# Recognizing a phenylalanine-rich surface on lactoylglutathione lyase

A phenylalanine on a β-strand sits at the heart of this site on lactoylglutathione lyase from *Pseudomonas aeruginosa*. Leucines and other phenylalanines extend it into a nonpolar patch bordered by charged and polar residues. The starting design, a 64-residue minibinder, lays helix 1 across the patch and rests helix 3 against its edge.

Target sequence: MSFNTEVQPGICMEPDAITQEYVFNHTMLRVKDPKRSLDFYSRVLGMRLLRRLDFEEGRFSLYFLAMTRGEEVPDAVDERQRYTFGRQSVLELTHNWGSESDDSQYHNGNQDPRGFGHICFSVPDLVAACERFETLGVNFVKPLDRGMKNVAFISDPDGYWVEIVQASLNGEMGRG

Starting binder sequence: MSRPLTPEEALRIFYLSKHAFDETQGLRPAGRRRVRAALRRVEDLDDIREVYRLYFEIEARERR

Backbone model:
């Protein structure tokens, strides 16, 4: 199979110019226990909580997290709202109150019927990151393979898969 | 409430309505239709409170 990365069946080569101002803002995950999820995404992956919203009417809370290294994050509520919904790569966690005491589990997309797969964090040093995750007691779905320098999968407290890669190595995956 | 919504109220209704819509996917078809019909008529926070009252009532009945 020969790939030209920009010309493929189905791709629109001339999207409407107005879409150049669109932003892929966030992905939402339902979580059973936000205390555990916030610990994982902040302590293990270094995300910062940007906003928490509580809705008594619906008995749920929303948590918005992002990687904000070197960015100035506004303190004023209205500016914080615009910042959170104006940037890329926000993770939204939805907590339906009481789910932490429920025996059920959310489907992660990786058993039949399959669908959603994972989210991904790139790290500057994949080997060092995985060693650190082991030290922190993080659960691995797929440990870093010895023969191929490419990818590990860890899971969050709800079993959602998180892919870990090193961008500087991805172009050389599959060479062996 | 019959007076104009504040920006804060409008934002809260937006999040509440979005969440309610998403959660109706877990209801049986008849219950889902009832909640969505109520959701289409939301104009203020009192309306959305009724949507959730209906939602939780139906969801509890559909659960064993």
């Amino acid at each position: 199979m020969s790939f030209n990365t920009e010309v493929q069946p189905g791709i629109c080569m001339e999207p409407d110019a107005i879409t150049q101002e669109y932003v892929f803002n966030h992905t939402m995950l339902r979580v059973k226990d936000p205390k555990r999820s916030l610990d994982f995404y902040s302590r293990v992956l270094g995300m910062r909580l940007l906003r928490r919203l509580d809705f008594e009417e619906g008995r749920f809370s929303l948590y918005f997290l992002a990687m904000t290294r070197g960015e100035e994050v506004p303190d004023a509520v209205d500016e914080r709202q615009r910042y959170t919904f104006g940037r890329q790569s926000v993770l939204e966690l939805t907590h339906n109150w009481g789910s932490e005491s429920d025996d059920s589990q959310y489907h992660n997309g990786n058993q039949d019927p399959r669908g959603f797969g994972h989210i991904c964090f790139s790290v500057p040093d994949l080997v060092a990151a995985c060693e650190r995750f082991e030290t922190l007691g993080v659960n691995f779905v797929k440990p870093l393979d010895r023969g191929m320098k490419n990818v590990a999968f860890i899971s969050d407290p709800d079993g959602y898969w998180v892919e870990i890669v090193q961008a500087s190595l991805n172009g050389e995956m599959g060479r062996g | 409430m019959s007076r104009p919504l504040t920006p804060e109220e409008a934002l809260r209704i937006f999040y509440l309505s979005k969440h309610a819509f998403d959660e109706t996917q877990g209801l049986r078809p008849a219950g889902r239709r009832r909640v969505r019909a109520a959701l289409r008529r939301v104009e203020d926070l009192d309306d959305i409170r009724e949507v959730y009252r209906l939602y939780f009532e139906i969801e509890a009945r559909e659960r064993r």

All structures and outcomes here are computed, not measured, with each effect inferred by comparing predicted interfaces. Each trial alters the incumbent, the best design so far, and every change is to a binder residue.

## 1. Leu11 to Glu, Leu16 to Met, Ala30 to Glu

On helix 1, Leu11 rests against target Gln81, and Leu16 against target Phe55, Glu57 and Phe60. Ala30, on helix 2, has no lasting contact. Predicted affinity increases, and all three changes enter the incumbent.

Glu11 forms a salt bridge with target Arg51 and a hydrogen bond with Gln81. Met16 keeps the leucine's partners, and Glu30 stays off the interface. A carboxylate plausibly suits this polar border, but the credit cannot be divided among the changes.

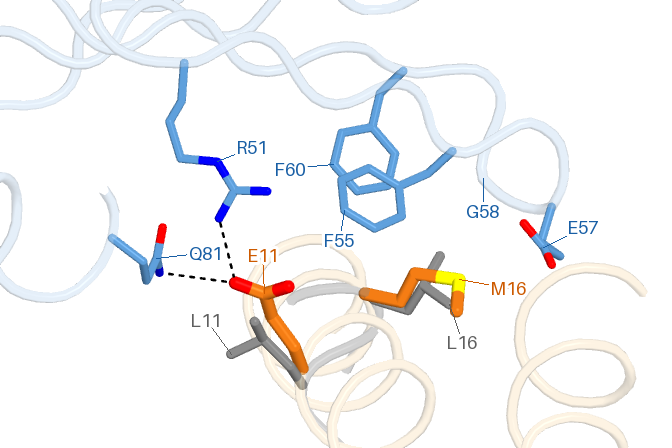
Leu16 to Met and Leu11 to Glu, with old side chains in gray, new ones in orange, and target residues including Arg51, Phe55, Phe60 and Gln81 in blue. The close-ups each come from a single predicted structure, whose polar contacts are dashed; the text counts only contacts that most of the models share.

## 2. Tyr15 to Phe, Arg28 to Ser, Tyr52 to Met

Tyr15, on helix 1, lies among target Leu53, Phe55, Leu62, Phe64 and Phe85 and hydrogen-bonds to Gln81. Tyr52, on helix 3, covers target Glu57 and Gly58, while the loop residue Arg28 has no regular partner. The calculation disfavors the combination, and the incumbent stands.

Phe15 retains the nonpolar contacts without the hydrogen bond, and Met52 touches the same residues as the tyrosine. Binder Met16 also loses touch with target Glu57. No single change can be blamed.

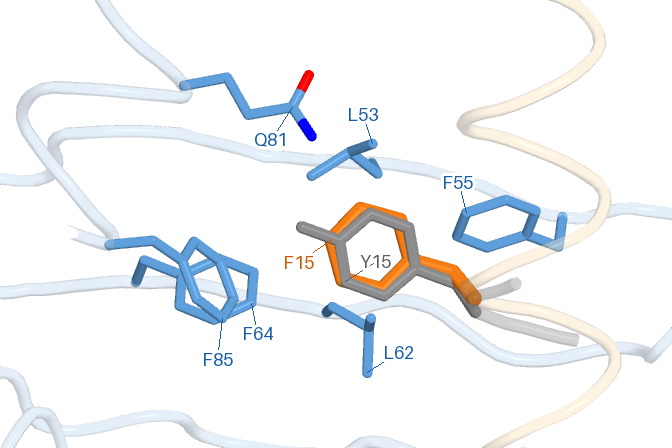
Tyr15 to Phe, among target Leu53, Phe55, Leu62, Phe64, Gln81 and Phe85.

## 3. Ser2 to Lys, Met16 to Leu, Glu59 to Ala

Met16 contacts target Phe55, Glu57 and Phe60, whereas Ser2 in a loop and Glu59 on helix 3 make no sustained contact. The variant is expected to be a weaker binder and is set aside.

Leu16 meets the same partners, and the other two positions remain unengaged. Binder Arg12 trades its hydrogen bond to the backbone of target Asp54 for a salt bridge with Glu56. Flexible methionine may fit better than branched leucine, though the accompanying changes leave this uncertain.

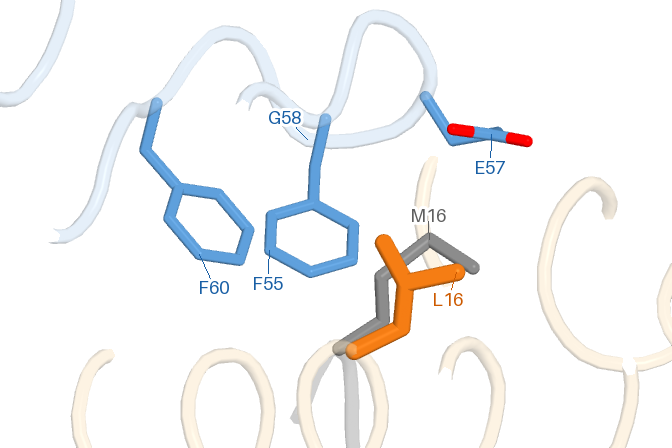
Met16 to Leu, beside target Phe55, Glu57, Gly58 and Phe60.

## 4. Tyr15 to Phe, Arg41 to Gly, Tyr52 to Phe

Tyr15 occupies the nonpolar patch and bonds to target Gln81, Tyr52 lies over target Glu57 and Gly58, and Arg41 on helix 2 is outside the interface. Together the changes are predicted to be harmless but to bring no clear gain, so none is kept.

Phe15 preserves the packing and gives up the hydrogen bond. Phe52 additionally reaches target Phe60, while binder Arg49 loses its salt bridge to target Glu57. The changes could each be neutral, or their effects could cancel.

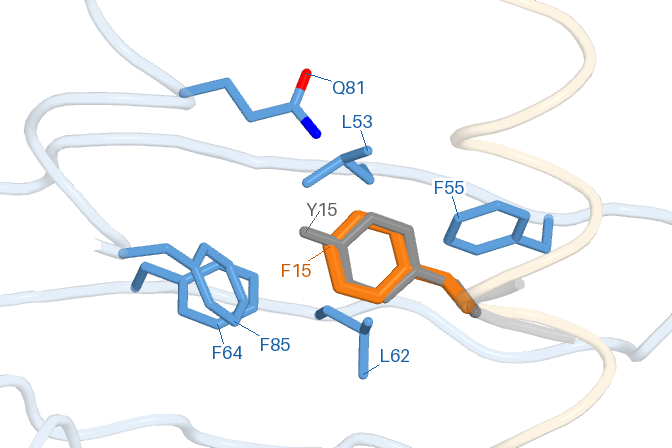
Tyr15 to Phe, with target Leu53, Phe55, Leu62, Phe64, Gln81 and Phe85.

## 5. Tyr52 to Phe

This time the only change removes the hydroxyl from the ring that covers target Glu57 and Gly58. Predicted affinity decreases, and Tyr52 stays.

Phe52 keeps both partners and adds target Phe60, so the contacts do not explain the loss. A hydroxyl may simply be better suited to this charged edge of the site.

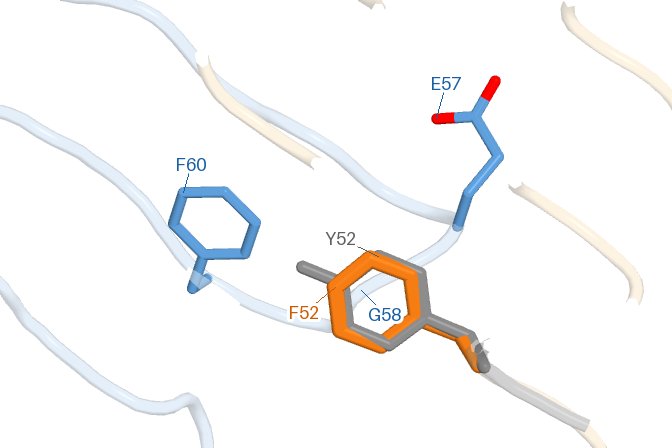
Tyr52 to Phe, beside target Glu57, Gly58 and Phe60.

## 6. Lys18 to Arg

Lys18 sits on helix 1 without a persistent hold on the target. The change is favored by the calculation, and Arg18 joins the incumbent.

The arginine forms a salt bridge with Glu92 on a target strand. Its longer reach and broad guanidinium group probably secure a pairing that lysine, despite its equal charge, cannot maintain.

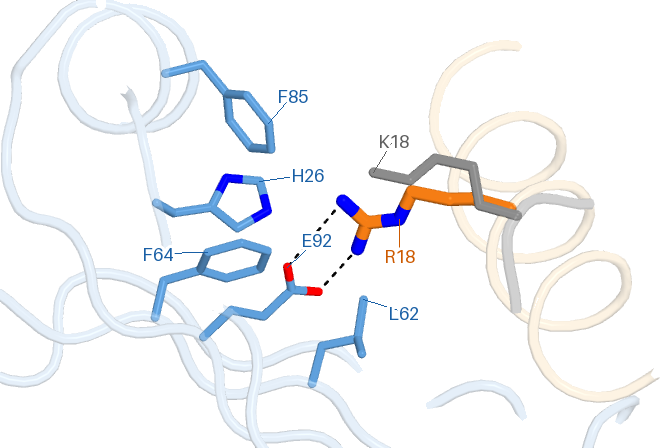
Lys18 to Arg, near target His26, Leu62, Phe64, Phe85 and Glu92.

## 7. Glu11 to Asp

Glu11 pairs with target Arg51, and both touches and hydrogen-bonds to Gln81. Shortening it leaves predicted affinity about the same, and the incumbent keeps glutamate.

Asp11 holds on to Gln81 but lacks the salt bridge. Elsewhere, binder Phe14 meets target Phe85, binder Tyr15 leans on Gln81, and binder Arg18 bonds to target His26. These gains may compensate, or a negative charge near Arg51 may suffice without direct pairing.

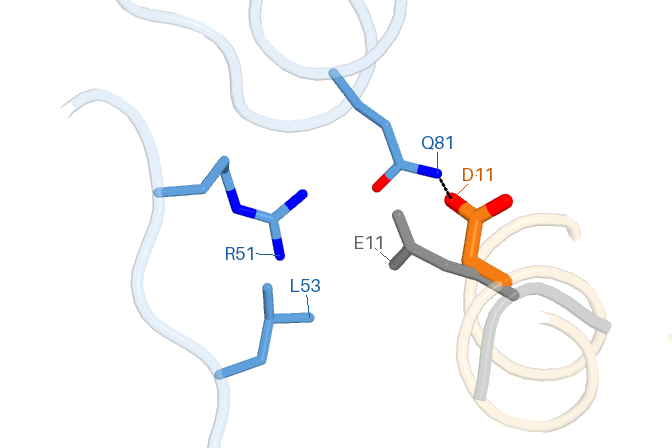
Glu11 to Asp, with target Arg51, Leu53 and Gln81.

## 8. Arg12 to Phe

From helix 1, Arg12 hydrogen-bonds to the backbone of target Asp54, lies against Phe55 and forms a salt bridge with Glu57. The replacement is expected to hurt greatly and is discarded.

Phe12 retains only the contact with Phe55. Binder Glu11 also loses its bond to target Gln81, and binder Tyr52 its contact with target Glu57. Arginine apparently matters because it combines packing with a charged, hydrogen-bonding tip, which a phenyl ring lacks.

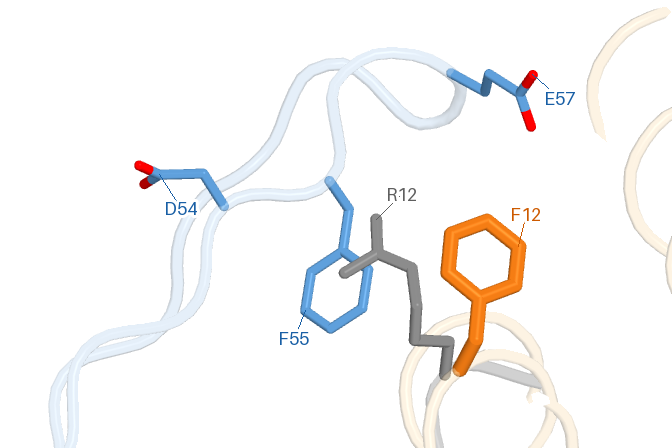
Arg12 to Phe, beside target Asp54, Phe55 and Glu57.

## 9. Glu11 to Leu, Met16 to Leu, Arg18 to Lys

These changes restore three starting residues. Glu11 engages target Arg51 and Gln81, Met16 touches target Phe55, Glu57 and Phe60, and Arg18 pairs with target Glu92. The reversal is predicted to be harmful, leaving the incumbent in place.

Leu11 merely rests on Gln81, Leu16 keeps the methionine's partners, and Lys18 only grazes Glu92. Losing the salt bridges is a likely cause, consistent with the effect isolated at position 18 in trial 6.

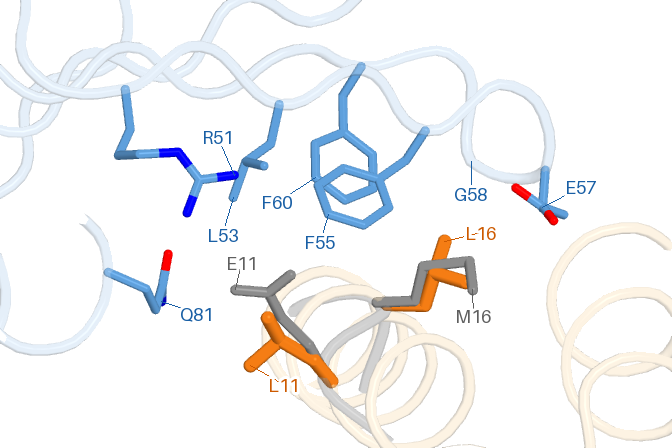
Met16 to Leu and Glu11 to Leu, with target residues including Arg51, Phe55, Phe60 and Gln81.

## 10. Tyr15 to Phe

In the present incumbent, Tyr15 contacts target Leu53, Phe55, Leu62, Phe64 and Phe85 but no longer hydrogen-bonds to Gln81. Predicted affinity increases slightly, and Phe15 is carried forward.

The ring keeps all its nonpolar neighbors, although binder Glu11 loses its hydrogen bond to target Gln81. A hydroxyl with no partner on the target may carry a small desolvation cost here, which phenylalanine avoids.

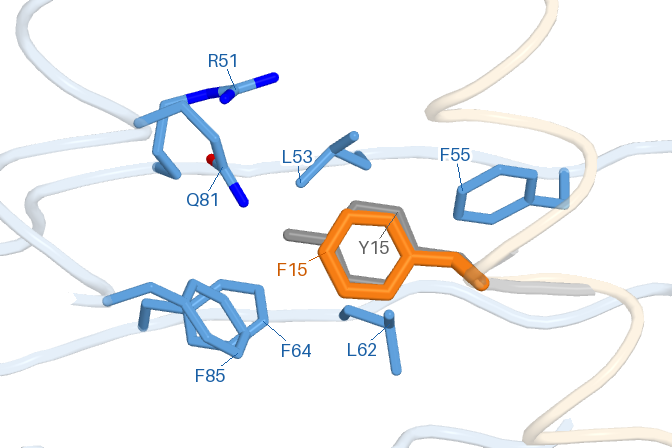
Tyr15 to Phe, amid target residues including Leu53, Phe55, Leu62, Phe64 and Phe85.

## 11. Met16 to Leu, His19 to Tyr, Glu23 to Asp

Along helix 1, Met16 lies against target Phe55, Glu57 and Phe60. His19 touches target Phe60, Glu23 forms a salt bridge with target Arg30, and both hydrogen-bond to target Asn96. The variant is expected to be a much weaker binder and is dropped.

Leu16 and Tyr19 preserve their predecessors' contacts, but Asp23 has no stable partner. The shorter acid probably cannot reach Arg30 and Asn96, although the leucine and the bulkier ring may also contribute.

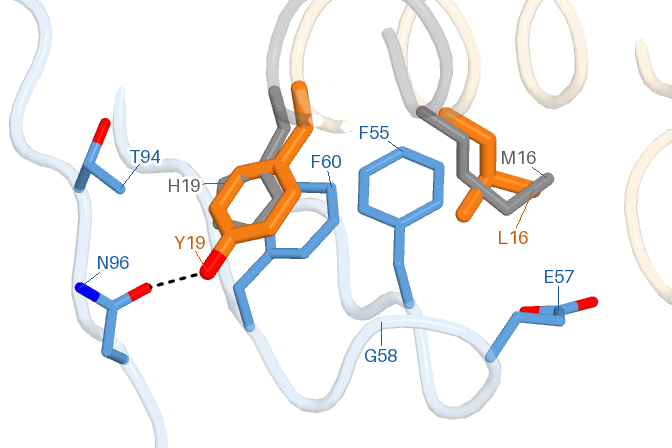
Met16 to Leu and His19 to Tyr, near target residues including Phe55, Phe60, Thr94 and Asn96.

## 12. Tyr52 to Phe

Tyr52 still covers target Glu57 and Gly58, now in a binder carrying Phe15 and Arg18. The calculation again disfavors the change, and tyrosine remains.

Phe52 adds target Phe60 as before, while target Glu57 loses its salt bridge with binder Arg12 and its contact with binder Met16. Those losses may add to the penalty, but trial 5 shows a predicted decrease without them.

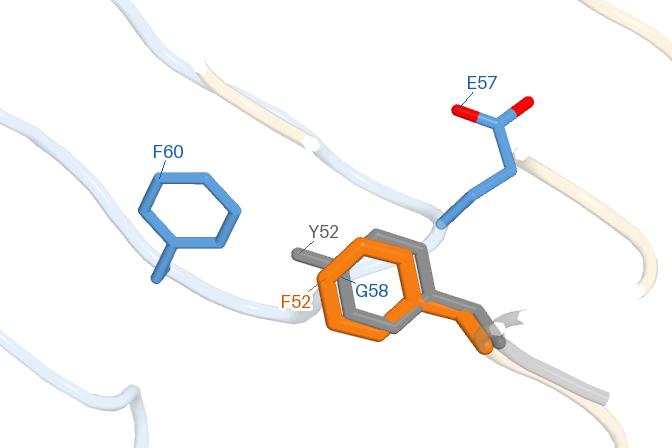
Tyr52 to Phe, with target Glu57, Gly58 and Phe60.

## 13. Glu23 to Lys

This change reverses the charge of the residue that pairs with target Arg30 and bonds to Asn96. Predicted affinity decreases, so Glu23 is retained.

Lys23 only brushes Asn96. Binder Asp22 takes up a salt bridge with Arg30, apparently without making good the loss. A positive side chain seems poorly matched to this spot beside an arginine.

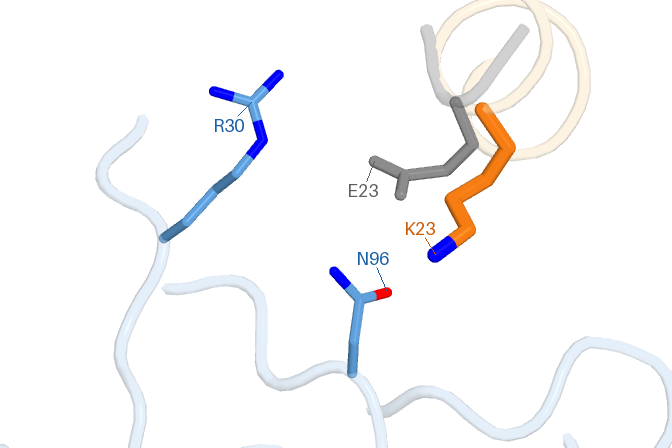
Glu23 to Lys, beside target Arg30 and Asn96.

## 14. Arg12 to His, His19 to Ser, Glu23 to Gln

Arg12 engages target Asp54, Phe55 and Glu57; His19 meets target Phe60 and Asn96; and Glu23 links target Arg30 and Asn96. The set is predicted to be very harmful and is not adopted.

His12 touches Phe55 and hydrogen-bonds to Glu57, but lacks the salt bridge and backbone bond. Ser19 keeps only Phe60, and Gln23 scarcely reaches Asn96, while binder Asp22 again pairs with Arg30. The decline probably reflects weakened polar interactions along the helix, with each change's share unknown.

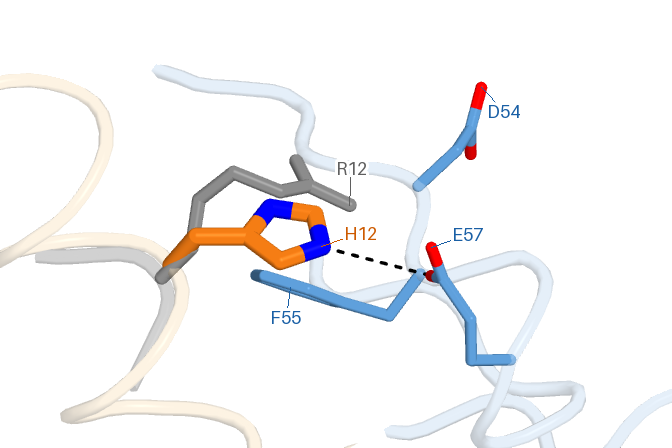
Arg12 to His, with target Asp54, Phe55 and Glu57.

## 15. Arg41 to Gly, Tyr52 to Phe, Glu57 to Ala

Neither Arg41 nor the binder's own Glu57, on helix 3, contacts the target consistently. Tyr52 rests on the target's Glu57 and Gly58. The combination is expected to hurt, and the incumbent is unchanged.

Phe52 reaches target Phe60, and binder Arg12 and Met16 lose their interactions with target Glu57. Binder Glu8 also approaches the like-charged target Asp78. The pattern resembles trial 12, though the other changes may play a part.

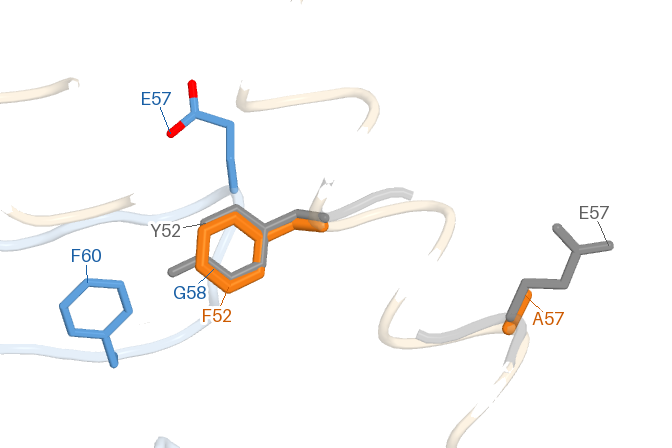
Binder changes Tyr52 to Phe and Glu57 to Ala, with target Glu57, Gly58 and Phe60.

## 16. Glu11 to Val

In the incumbent, Glu11 forms a salt bridge with target Arg51. Valine is disfavored by the calculation, and glutamate stays.

Val11 leans on target Gln81 but offers Arg51 no charge. Since aspartate is tolerated without a salt bridge, the preference seems to be for an acidic side chain more than for one exact pairing.

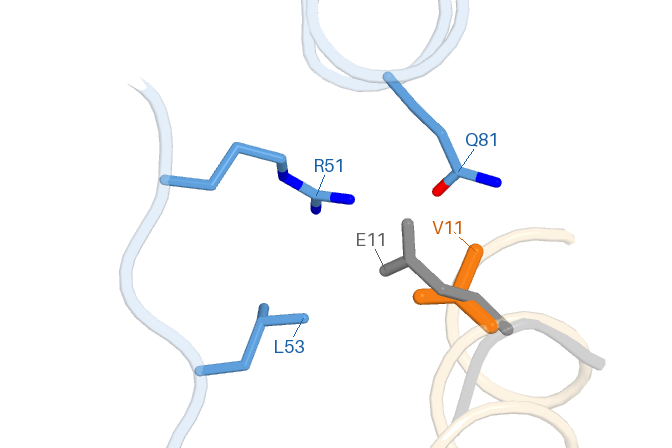
Glu11 to Val, near target Arg51, Leu53 and Gln81.

## What the target asks of a binder

The best design overall is the incumbent from trial 10: MSRPLTPEEAERIFFMSRHAFDETQGLRPEGRRRVRAALRRVEDLDDIREVYRLYFEIEARERR

It carries Leu11 to Glu, Tyr15 to Phe, Leu16 to Met, Lys18 to Arg and Ala30 to Glu. Its interface is modelled with confidence, and it is expected to be a much stronger binder than the starting design.

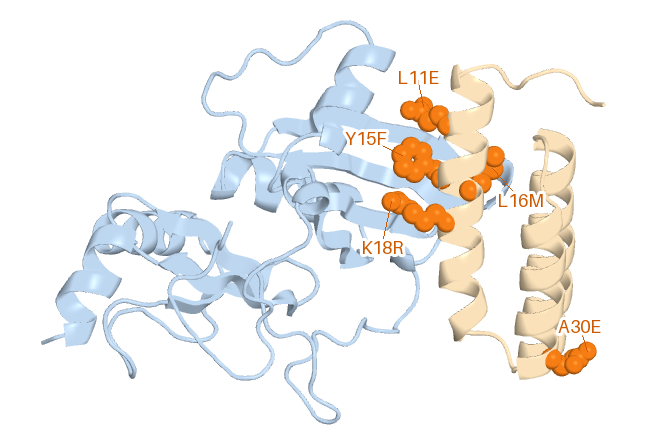
The final complex, with the target in pale blue, the binder in pale orange and side chains that differ from the start as orange spheres.

The predictions favor a helix with a nonpolar center and matching charges around it. Binder position 15 suits an aromatic ring against target Leu53, Phe55, Leu62, Phe64 and Phe85, with phenylalanine slightly ahead of tyrosine. Binder Met16 and His19 cover target Phe60, although neither is tested alone.

Around this center, the calculation prefers an acid at binder position 11 near target Arg51, arginine at 12 for target Glu57 and the Asp54 backbone, arginine at 18 for target Glu92, and glutamate at 23 for target Arg30 and Asn96. On helix 3 it prefers tyrosine at 52, flanked by binder Arg49 and Phe56, which contact the target but are never varied.

The predictions argue most strongly against trading Arg12 for a nonpolar ring or altering several polar anchors together. They also disfavor a nonpolar residue at 11, lysine at 18 or 23, and phenylalanine at 52, even though that ring touches more of the target's residues.